# An antibody Fv against Modifier of suppressor tRNAs, swap by swap

The target, Modifier of suppressor tRNAs (possibly one domain of it): MTNVDKSHIRYLFSLVDDFLQDIKPKYIGKEVRLTHTRGYYKHIIEDVILRKGELCFKVCNYLEDGTYAGSQMVHDDKIIWMNIE

The starting antibody Fv: VH: EVQLVESGGGLVQPGGSLRLSCAASGFTFSDDFMNWVRQAPGKGLEWVGEIYDSSSDYTTHYAESVKGRFTISRDDSKNSLYLQMNSLKTEDTAVYYCARTGWTKRGGFYYEGGFDPWGQGTTVTVSS VL: DIVMTQTPLSLSVTPGQPASISCKSSQSLLDDDGINYLNWVLQKPGQSPQRLIYEASKRSSGVPDRFSGSGSGTDFTLKISRVEAEDVGVYYCMQGYYLPTFGQGTKLEIK

A model of the two together, with the target as the first chain:
């Protein structure tokens, strides 16, 4: 960026931050399934970010005994949104 | 026809670095999870690590024996998988295979079904 | 890590006779959808590995029906109903449940 008015860019980023803070409570802590399944995991959303105009979810994986088994970022198309009760 | 071809193996001294490549053809490489597996001389198979697709943000996982020293990457525009190996040890001497994760679709899900296909392998020798 | 234990580690079989290889995992490979993430891999002499069986019992494309897989949970078996000369090699079980791991291998030889 060379001669772009940086105050407009900062304002845009502040709107994105506000949006993400608004929507995070709807997703953080939610258990989901992933379209590509390997083994017996629980998948919990830990964070939401905006990447290249799309929501991208940080999903933490847990084994049946509760052991943390790593995390992955996934786009919406890899998530199966389920009502788990 | 689905094919994986590894290259870049060779002789390297302990502490050195080497980069392996795996060229894919005959399938939609960008949709698949990829793996590296190695086999030390006269020994069995050992999984090295994996890399997911772009919609999984190219997530990687590694065997503990290589974590911090090896890095898996891919270039979907070139249908290529890479293994960057740093701080090599004599224990890293092996034939290195790339392999595609197999998937079976059922009821809206894809289920892991091992590795299919495997490449032909490329030999890495780490010795003084 | 999930430990995979194969028995026996070597087999010597007369052509035409059956063969059986056992694989035990240190934890269950069965998920809530009823899938066992257990695979069998064959490495023929001088060749790269090839998938033989996936999901414990499903044959990979081109694998003859004399190969069959069975078992669930922690105990799995590969059977060859009539061993042929082309079946020589090393057989590995492999779990795809979590961070893939392999058994030690079972070397099959012809008497």
């Amino acid at each position: 960026m060379t001669n772009v008015d940086k105050s407009h860019i900062r304002y845009l980023f502040s709107l994105v931050d506000d949006f993400l803070q608004d929507i995070k409570p709807k997703y953080i802590g939610k258990e989901v399934r992933l379209t590509h399944t390997r083994g017996y995991y629980k998948h919990i959303i830990e964070d939401v970010i905006l990447r290249k105009g799309e929501l991208c979810f940080k999903v933490c994986n847990y084994l049946e005994d509760g052991t943390y088994a790593g995390s992955q970022m996934v786009h919406d198309d890899k998530i199966i949104w389920m009502n788990i009760e | 026809e689905v094919q994986l071809v590894e290259s870049g193996g060779g002789l390297v001294q302990p502490g050195g670095s080497l980069r392996l490549s795996c060229a894919a053809s005959g399938f939609t490489f960008s949709d698949d999870f990829m793996n590296w597996v190695r086999q030390a001389p006269g020994k069995g198979l050992e999984w090295v690590g994996e890399i997911y697709d772009s919609s999984s943000d190219y997530t990687t996982h590694y065997a503990e024996s290589v974590k911090g020293r090896f890095t898996i990457s891919r270039d979907d525009s070139k249908n290529s998988l890479y293994l960057q190996m740093n701080s090599l040890k004599t224990e890293d001497t092996a034939v290195y295979y790339c392999a595609r994760t197999g998937w079976t679709k059922r009821g809206g899900f894809y289920y892991e079904g091992g590795f299919d296909p495997w490449g032909q392998g490329t030999t890495v020798t780490v010795s003084s | 890590d999930i430990v995979m234990t194969q028995t026996p580690l070597s087999l010597s079989v007369t052509p035409g006779q059956p063969a059986s290889i056992s694989c035990k995992s240190s934890q269950s490979l069965l998920d809530d959808d009823g899938i066992n993430y257990l695979n069998w891999v064959l490495q023929k002499p001088g060749q790269s590995p090839q998938r033989l069986i996936y999901e414990a019992s499903k044959r990979s494309s081109g694998v003859p029906d004399r190969f069959s897989g069975s078992g669930s949970g922690t105990d799995f078996t590969l059977k060859i109903s009539r061993v042929e000369a082309e079946d020589v090699g090393v057989y590995y079980c492999m779990q795809g449940y979590y961070l893939p791991t392999f058994g030690q291998g079972t070397k099959l030889e012809i008497k």

Antibody residues carry H: for the heavy chain or L: for the light, and target residues have no prefix. Numbering is sequential along each chain.

The site centred on a target loop running from Arg33 to Tyr40. CDR-H3 paired its backbone with Thr35 and Thr37, aromatic side chains surrounded His36 to Gly39, and H:Glu50 and L:Asp33 formed salt bridges with Arg38 and Arg33, respectively. Alongside, CDR-H2 met Arg51, Gln72, Met73, His75 and Lys78.

All structures and all gains or losses in binding were computed, and none was checked by experiment. Each trial was made from, and compared with, the best design so far, called the template.

## The central loop and its flanks

Trial 1, H:T59K, was predicted to be damaging. H:Thr59 had rested against Gln72, whereas the lysine variant could not be placed reliably. A long, positive side chain may be a poor substitute for compact threonine beside this strand.

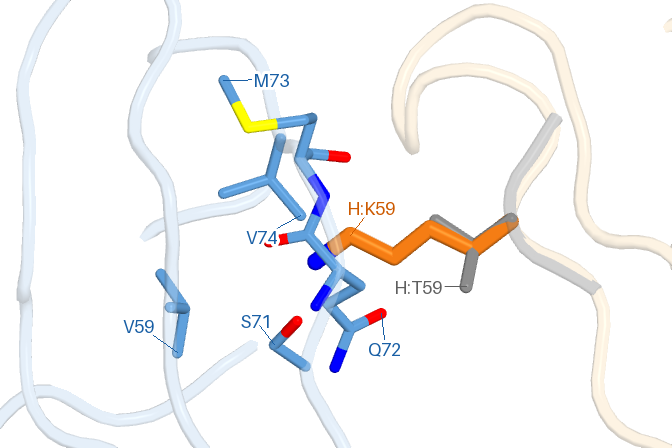
H:T59K laid onto the template's pose, with the old side chain gray, the new one orange, and target residues including Gln72 and Met73 blue. In every panel, a dashed line is a polar contact in that particular model; the text follows the consensus of the predictions, so the two can differ.

In trial 2, H:Y111S/L:Y37E, predicted affinity fell. H:Tyr111 had covered Thr37, and L:Tyr37 had lain against Arg38 and Gly39. The new contacts were uncertain, but removing both rings plausibly left the loop less well enclosed.

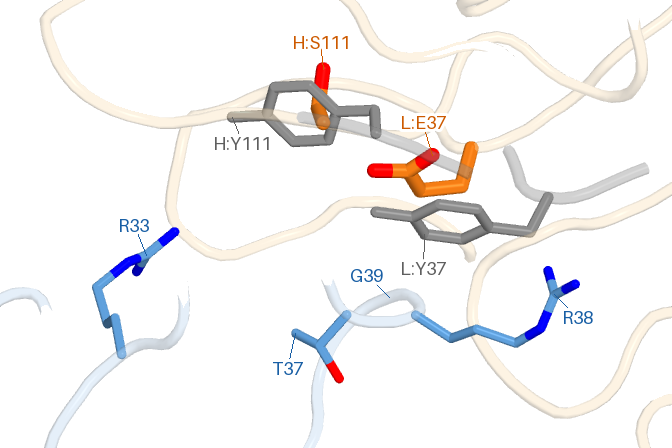
H:Y111S/L:Y37E beside Arg33, Thr37, Arg38 and Gly39.

Trial 3, L:G96P/L:L99I, came out behind in the prediction. Both original CDR-L3 residues had only grazed Arg38, and the variant yielded no dependable pose, so contacts did not explain the result. Proline and branched isoleucine may have constrained the backbone unfavorably.

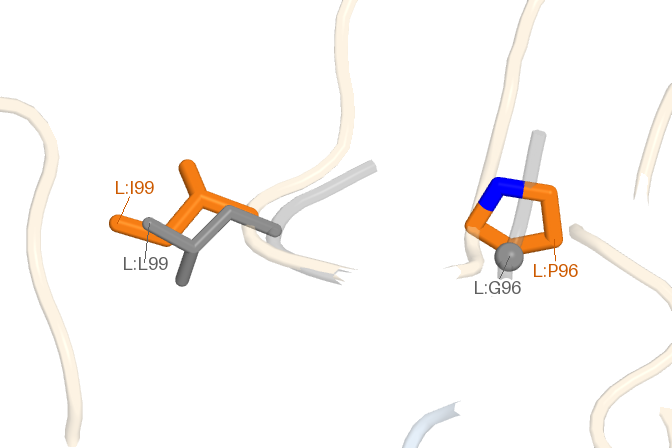
L:G96P/L:L99I, with no target residue near enough to draw.

With H:G108E in trial 4, predicted affinity rose sharply. The CDR-H3 glycine had made no lasting contact, while glutamate reached Ile80. Elsewhere, H:Phe33 gained packing against Lys78 and H:Asp57 against Arg51, although H:Ser55 lost its packing against Lys78. Isoleucine cannot form a salt bridge, so the benefit may have come from glutamate's methylene groups covering a nonpolar surface, or from a better-seated loop. This variant became the template.

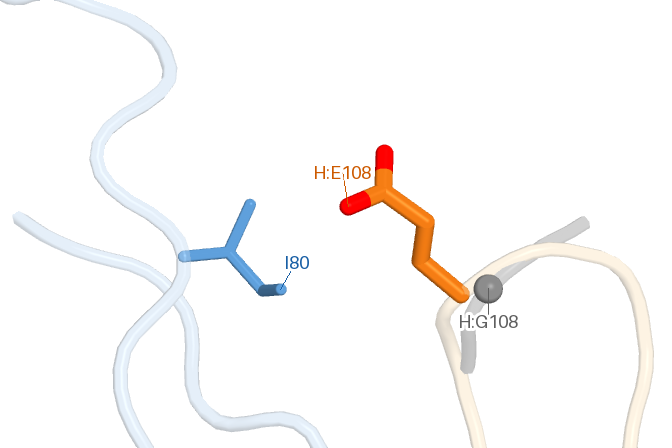
H:G108E next to Ile80.

## CDR-H2 and the surface around His36 and Lys78

Trial 5, H:S55E/H:W103H, was predicted to be severely damaging. H:Ser55 had paired its backbone with His75 and hydrogen-bonded to Lys78, while H:Trp103 had leaned on His36. No trustworthy arrangement emerged for the variant. Glutamate might seem a natural partner for Lys78, but crowding there, or the smaller ring at His36, could have outweighed any attraction.

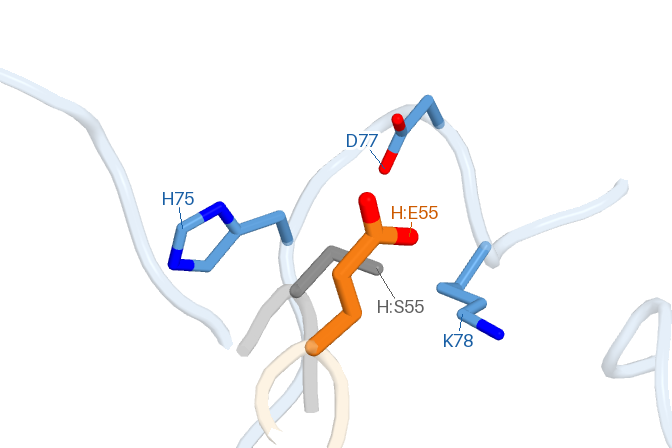
H:S55E near His75, Asp77 and Lys78.

H:F33L/L:L99Y, trial 6, scored below the template. H:Phe33 in CDR-H1 had contacted His36 and Lys78, whereas leucine merely brushed Arg38. L:Tyr99 reached more of the target than the old leucine had, but only loosely. The contacts of H:Tyr52 with Gln72 and H:Glu108 with Ile80 also disappeared. Glancing contacts apparently could not replace close packing.

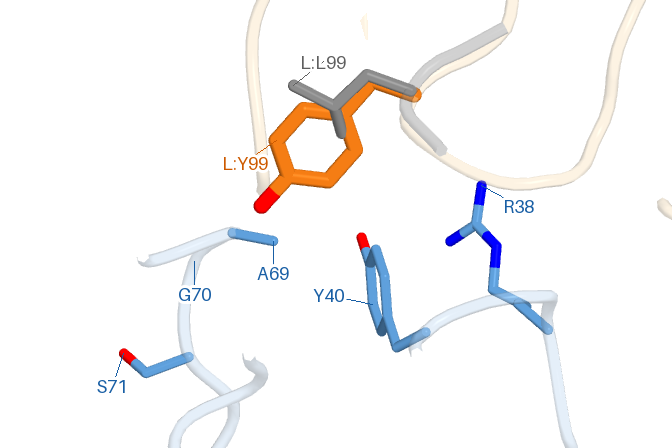
L:L99Y among Arg38, Tyr40, Ala69, Gly70 and Ser71.

Trial 7 introduced H:D53L/H:S55R, and predicted affinity fell steeply. Leucine could not preserve the salt bridge from H:Asp53 to Lys78, and arginine replaced the small serine bonded to that same lysine. The variant's geometry remained unresolved, but removing a negative charge and adding a positive one probably suited this basic patch poorly.

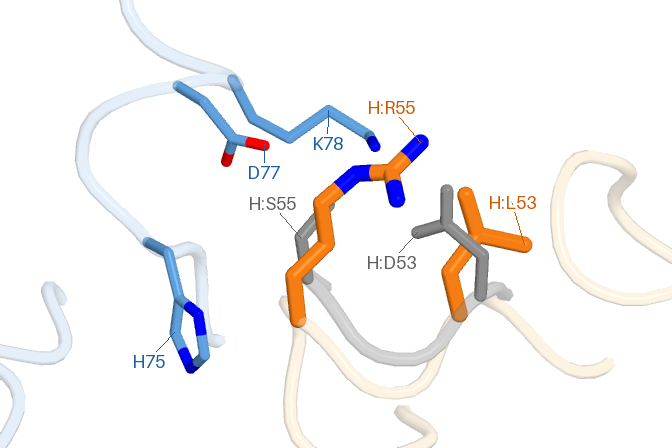
H:D53L/H:S55R overlaid on the template's pose, by His75, Asp77 and Lys78.

## Along the loop from Arg33 to Gly39

Trial 8, H:Y52D/L:D33N, came out behind in the prediction. H:Tyr52 had hydrogen-bonded to Arg38 and pressed against Gln72, while aspartate scarcely reached Gln72. Neutral L:Asn33 kept only a faint contact with Arg33 in place of the salt bridge, and L:Tyr98 left Ala69. Either swap could have carried the cost.

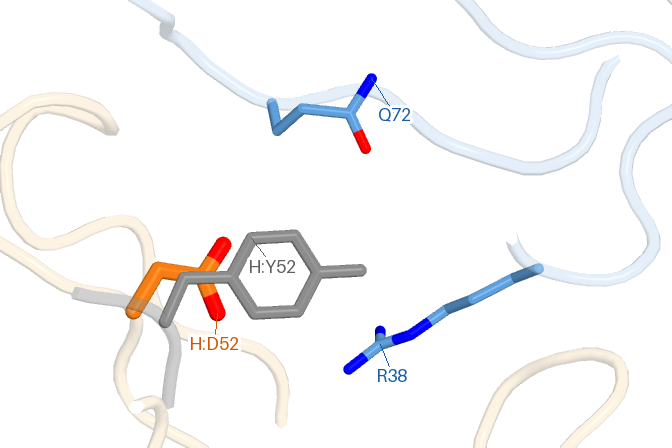
H:Y52D with Arg38 and Gln72.

Trial 9, H:E112P/L:Y97F, was predicted to be advantageous. H:Glu112 had paired its backbone with Thr37 and lain against Arg38, whereas proline only skimmed Thr37. L:Phe97 kept the tyrosine's packing and backbone bond with Gly39, suggesting that the hydroxyl was dispensable.

Nearby, H:Phe109 gained contact with Thr37, and H:Tyr110 gained packing against Thr35 and a further hydrogen bond involving the backbone, to Thr37. The bond from H:Tyr52 to Arg38 was lost, as was some light-chain packing at Gly39 and Ala69. Proline may have stiffened CDR-H3 in a useful shape, though neither swap was tested alone. Both entered the template.

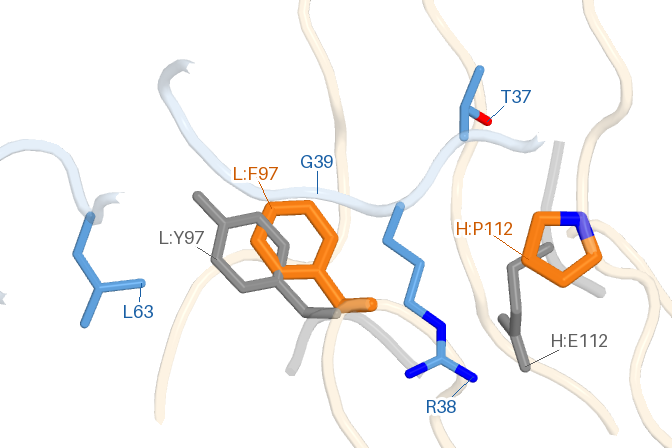
H:E112P/L:Y97F around Thr37, Arg38, Gly39 and Leu63.

In trial 10, L:Y37L scored far below the template. The CDR-L1 tyrosine had hydrogen-bonded to Thr37 and packed against Arg38, but leucine managed only a light touch on Gly39. CDR-H3 also lost its newly gained Thr37 contacts. A flat ring can offer arginine a broad surface and cation–π attraction, which leucine presumably could not match.

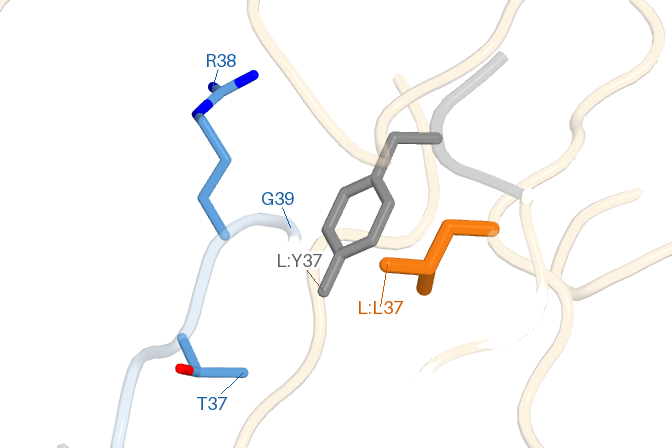
L:Y37L facing Thr37, Arg38 and Gly39.

## The heavy chain from Met73 to Ile80

Trial 11 combined H:S55Y/L:L99S, and predicted affinity fell substantially. H:Tyr55 retained the backbone bond to His75 but lay against Lys78 without serine's hydrogen bond. L:Ser99 lost leucine's slight contact with Tyr40, H:Phe33 parted from Lys78, and CDR-H3 loosened at Thr37. Every larger replacement for H:Ser55 had fared badly, suggesting a need for a small residue, although each came with another swap.

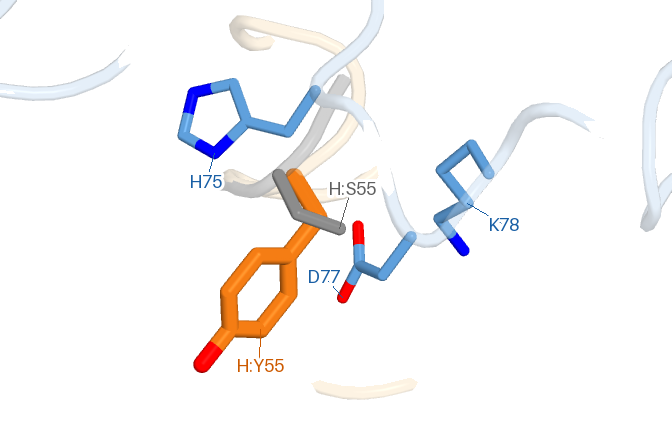
H:S55Y alongside His75, Asp77 and Lys78.

H:F33L/H:D57G, trial 12, came out far behind in the prediction. Leucine again gave up the ring's contacts with His36 and Lys78, and H:Tyr52 again left Gln72. H:Gly57 formed a backbone bond with Met73 but lacked aspartate's salt bridge to Arg51 and its packing against Cys56 and Met73. The new bond seemed too little compensation.

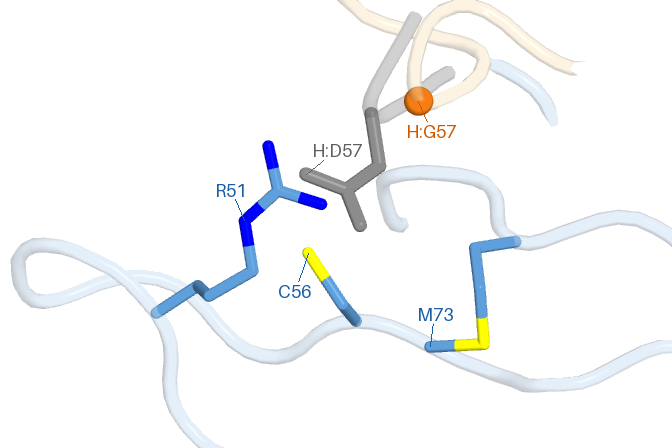
H:D57G near Arg51, Cys56 and Met73.

Trial 13, H:E108I/H:P112G, was predicted to be strongly damaging. Isoleucine still met Ile80, glycine restored the backbone bond from position 112 to Thr37, and the light chain regained packing at Gly39 and Ala69. However, H:Phe109 and H:Tyr110 lost what they had gained in trial 9. This mixed exchange did not explain so large a drop. Glycine may have made CDR-H3 too flexible, or glutamate may have offered something beyond packing.

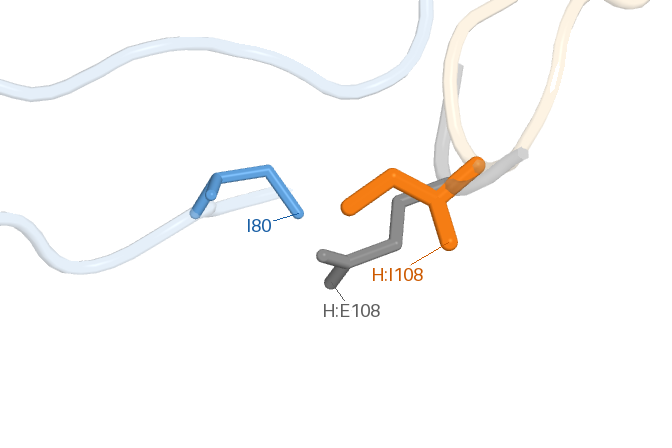
H:E108I beside Ile80.

With H:S56R/L:G96N in trial 14, predicted affinity fell a long way. H:Ser56 had sat at the fringe of Met73, Val74 and Lys78, and L:Gly96 at the fringe of Arg38. The variant's placement was too uncertain to interpret. These small residues may have mattered by leaving room, and arginine may also have been repelled by Lys78.

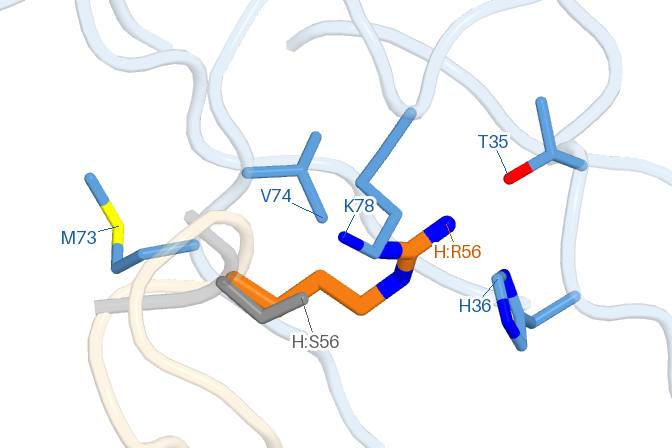
H:S56R superimposed on the template's pose, with Thr35, His36, Met73, Val74 and Lys78.

## The light chain and CDR-H3 around the central loop

Trial 15, L:Y37F/L:Y98T, came out ahead in the prediction. L:Phe37 lost the hydrogen bond to Thr37 but held Arg38 and added Gly39. L:Thr98 stayed against Tyr40 while giving up tyrosine's contacts with Gly39 and Leu63. Both swaps passed into the template, and their contributions could not be separated.

The comparison with trial 10 suggested that the ring at L:37 mattered more than its hydroxyl. CDR-H3 lost the same added Thr37 contacts in both trials, so that loss alone was unlikely to explain leucine's result.

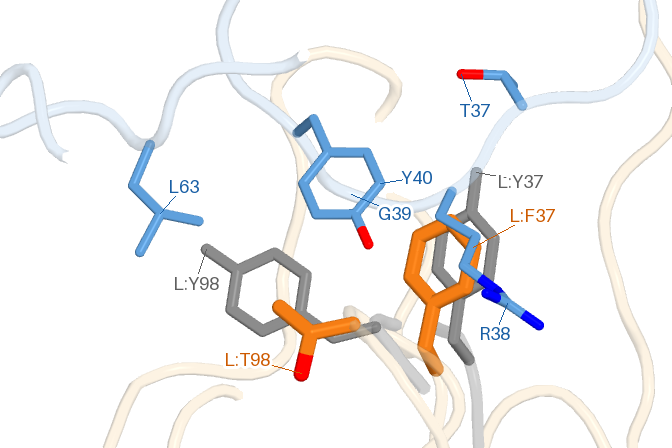
L:Y37F/L:Y98T with Thr37 through Tyr40 and Leu63.

Trial 16, H:F109L/L:K58N, was predicted to be tolerated, scoring about level with the template. Leucine kept phenylalanine's contacts with Thr35 and Ile80 but not with Arg33 and Leu34, and H:Glu108 slipped off Ile80. Neither residue at L:58 engaged the target steadily. A smaller hydrophobic side chain thus seemed adequate at H:109, but neither swap was kept.

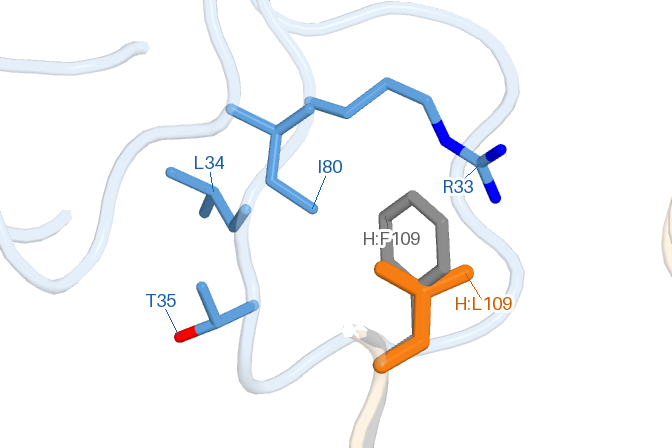
H:F109L amid Arg33, Leu34, Thr35 and Ile80.

L:G96Y/L:L99D, trial 17, scored far below the template. Both original residues had made marginal contact with Arg38, and L:Leu99 also with Tyr40. No reliable model showed where their replacements went. Tyrosine may have overfilled the glycine's space, or aspartate may have put a charge where a nonpolar group supported the loop.

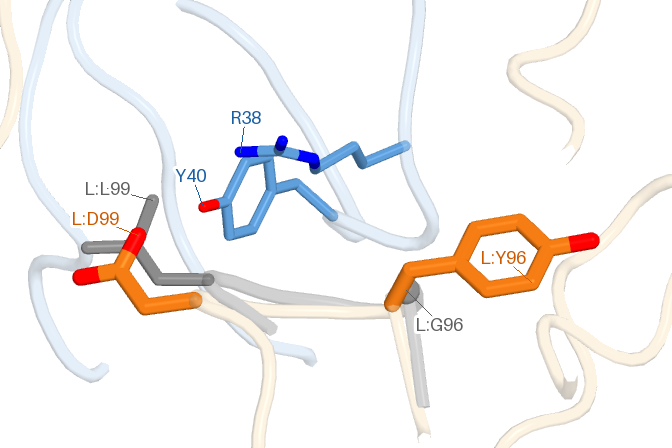
L:G96Y/L:L99D placed on the template's pose, near Arg38 and Tyr40.

In trial 18, L:D31N left predicted affinity essentially unchanged. Asparagine, like aspartate, only brushed Arg38 and Gly39, and L:Thr98 gained a backbone hydrogen bond to Arg38 without evident benefit. This peripheral charge therefore appeared unimportant. The template stayed as it was.

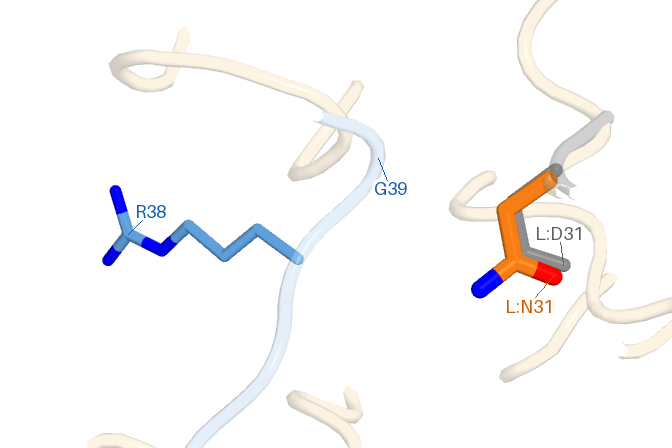
L:D31N next to Arg38 and Gly39.

## The whole interface

The best design was that of trial 15, carrying H:G108E/H:E112P/L:Y37F/L:Y97F/L:Y98T. It came out far ahead of the start in the prediction, and its interface was modelled with moderate confidence.

Its sequence: VH: EVQLVESGGGLVQPGGSLRLSCAASGFTFSDDFMNWVRQAPGKGLEWVGEIYDSSSDYTTHYAESVKGRFTISRDDSKNSLYLQMNSLKTEDTAVYYCARTGWTKRGEFYYPGGFDPWGQGTTVTVSS VL: DIVMTQTPLSLSVTPGQPASISCKSSQSLLDDDGINFLNWVLQKPGQSPQRLIYEASKRSSGVPDRFSGSGSGTDFTLKISRVEAEDVGVYYCMQGFTLPTFGQGTKLEIK

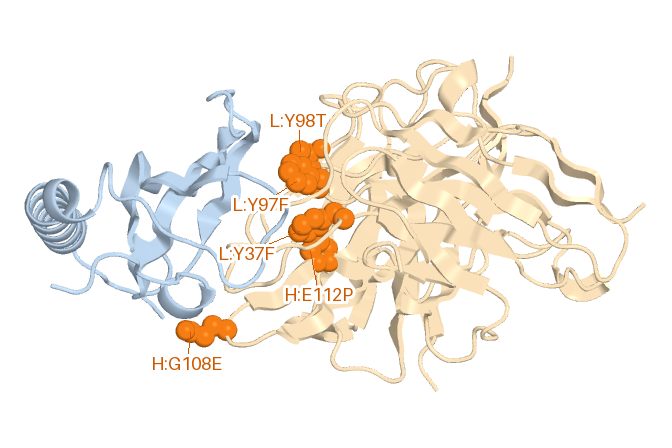
The final complex, with the target pale blue, the binder pale orange, and side chains that differ from the start as orange spheres.

The predictions favored acidic partners for the target's basic residues: H:Glu50 for Arg38, H:Asp53 for Lys78, H:Asp57 for Arg51 and L:Asp33 for Arg33. They also favored aromatic cover for the central loop, with H:Phe33 and H:Trp103 at His36, H:Tyr111 at Thr37, and L:Phe37 at Arg38 and Gly39. Backbone bonds from H:Tyr110, L:Phe97 and H:Ser55 aligned the surfaces. Much of this rested on paired swaps, and H:Glu50 and H:Tyr110 were never varied.

The clearest individual preferences were for glutamate over glycine at H:108, beside Ile80, and for an aromatic ring over leucine at L:37. Proline at H:112 and threonine at L:98 were favored within their pairs, while H:109 accepted phenylalanine or leucine.

The predictions argued against removing the salt bridges, stripping the rings from His36 to Gly39, and adding positive charge to CDR-H2. They also disfavored variants that enlarged H:Ser55, H:Ser56 or L:Gly96, replaced L:Leu99, or put glycine at H:112, so even a residue with little direct contact could be worth preserving.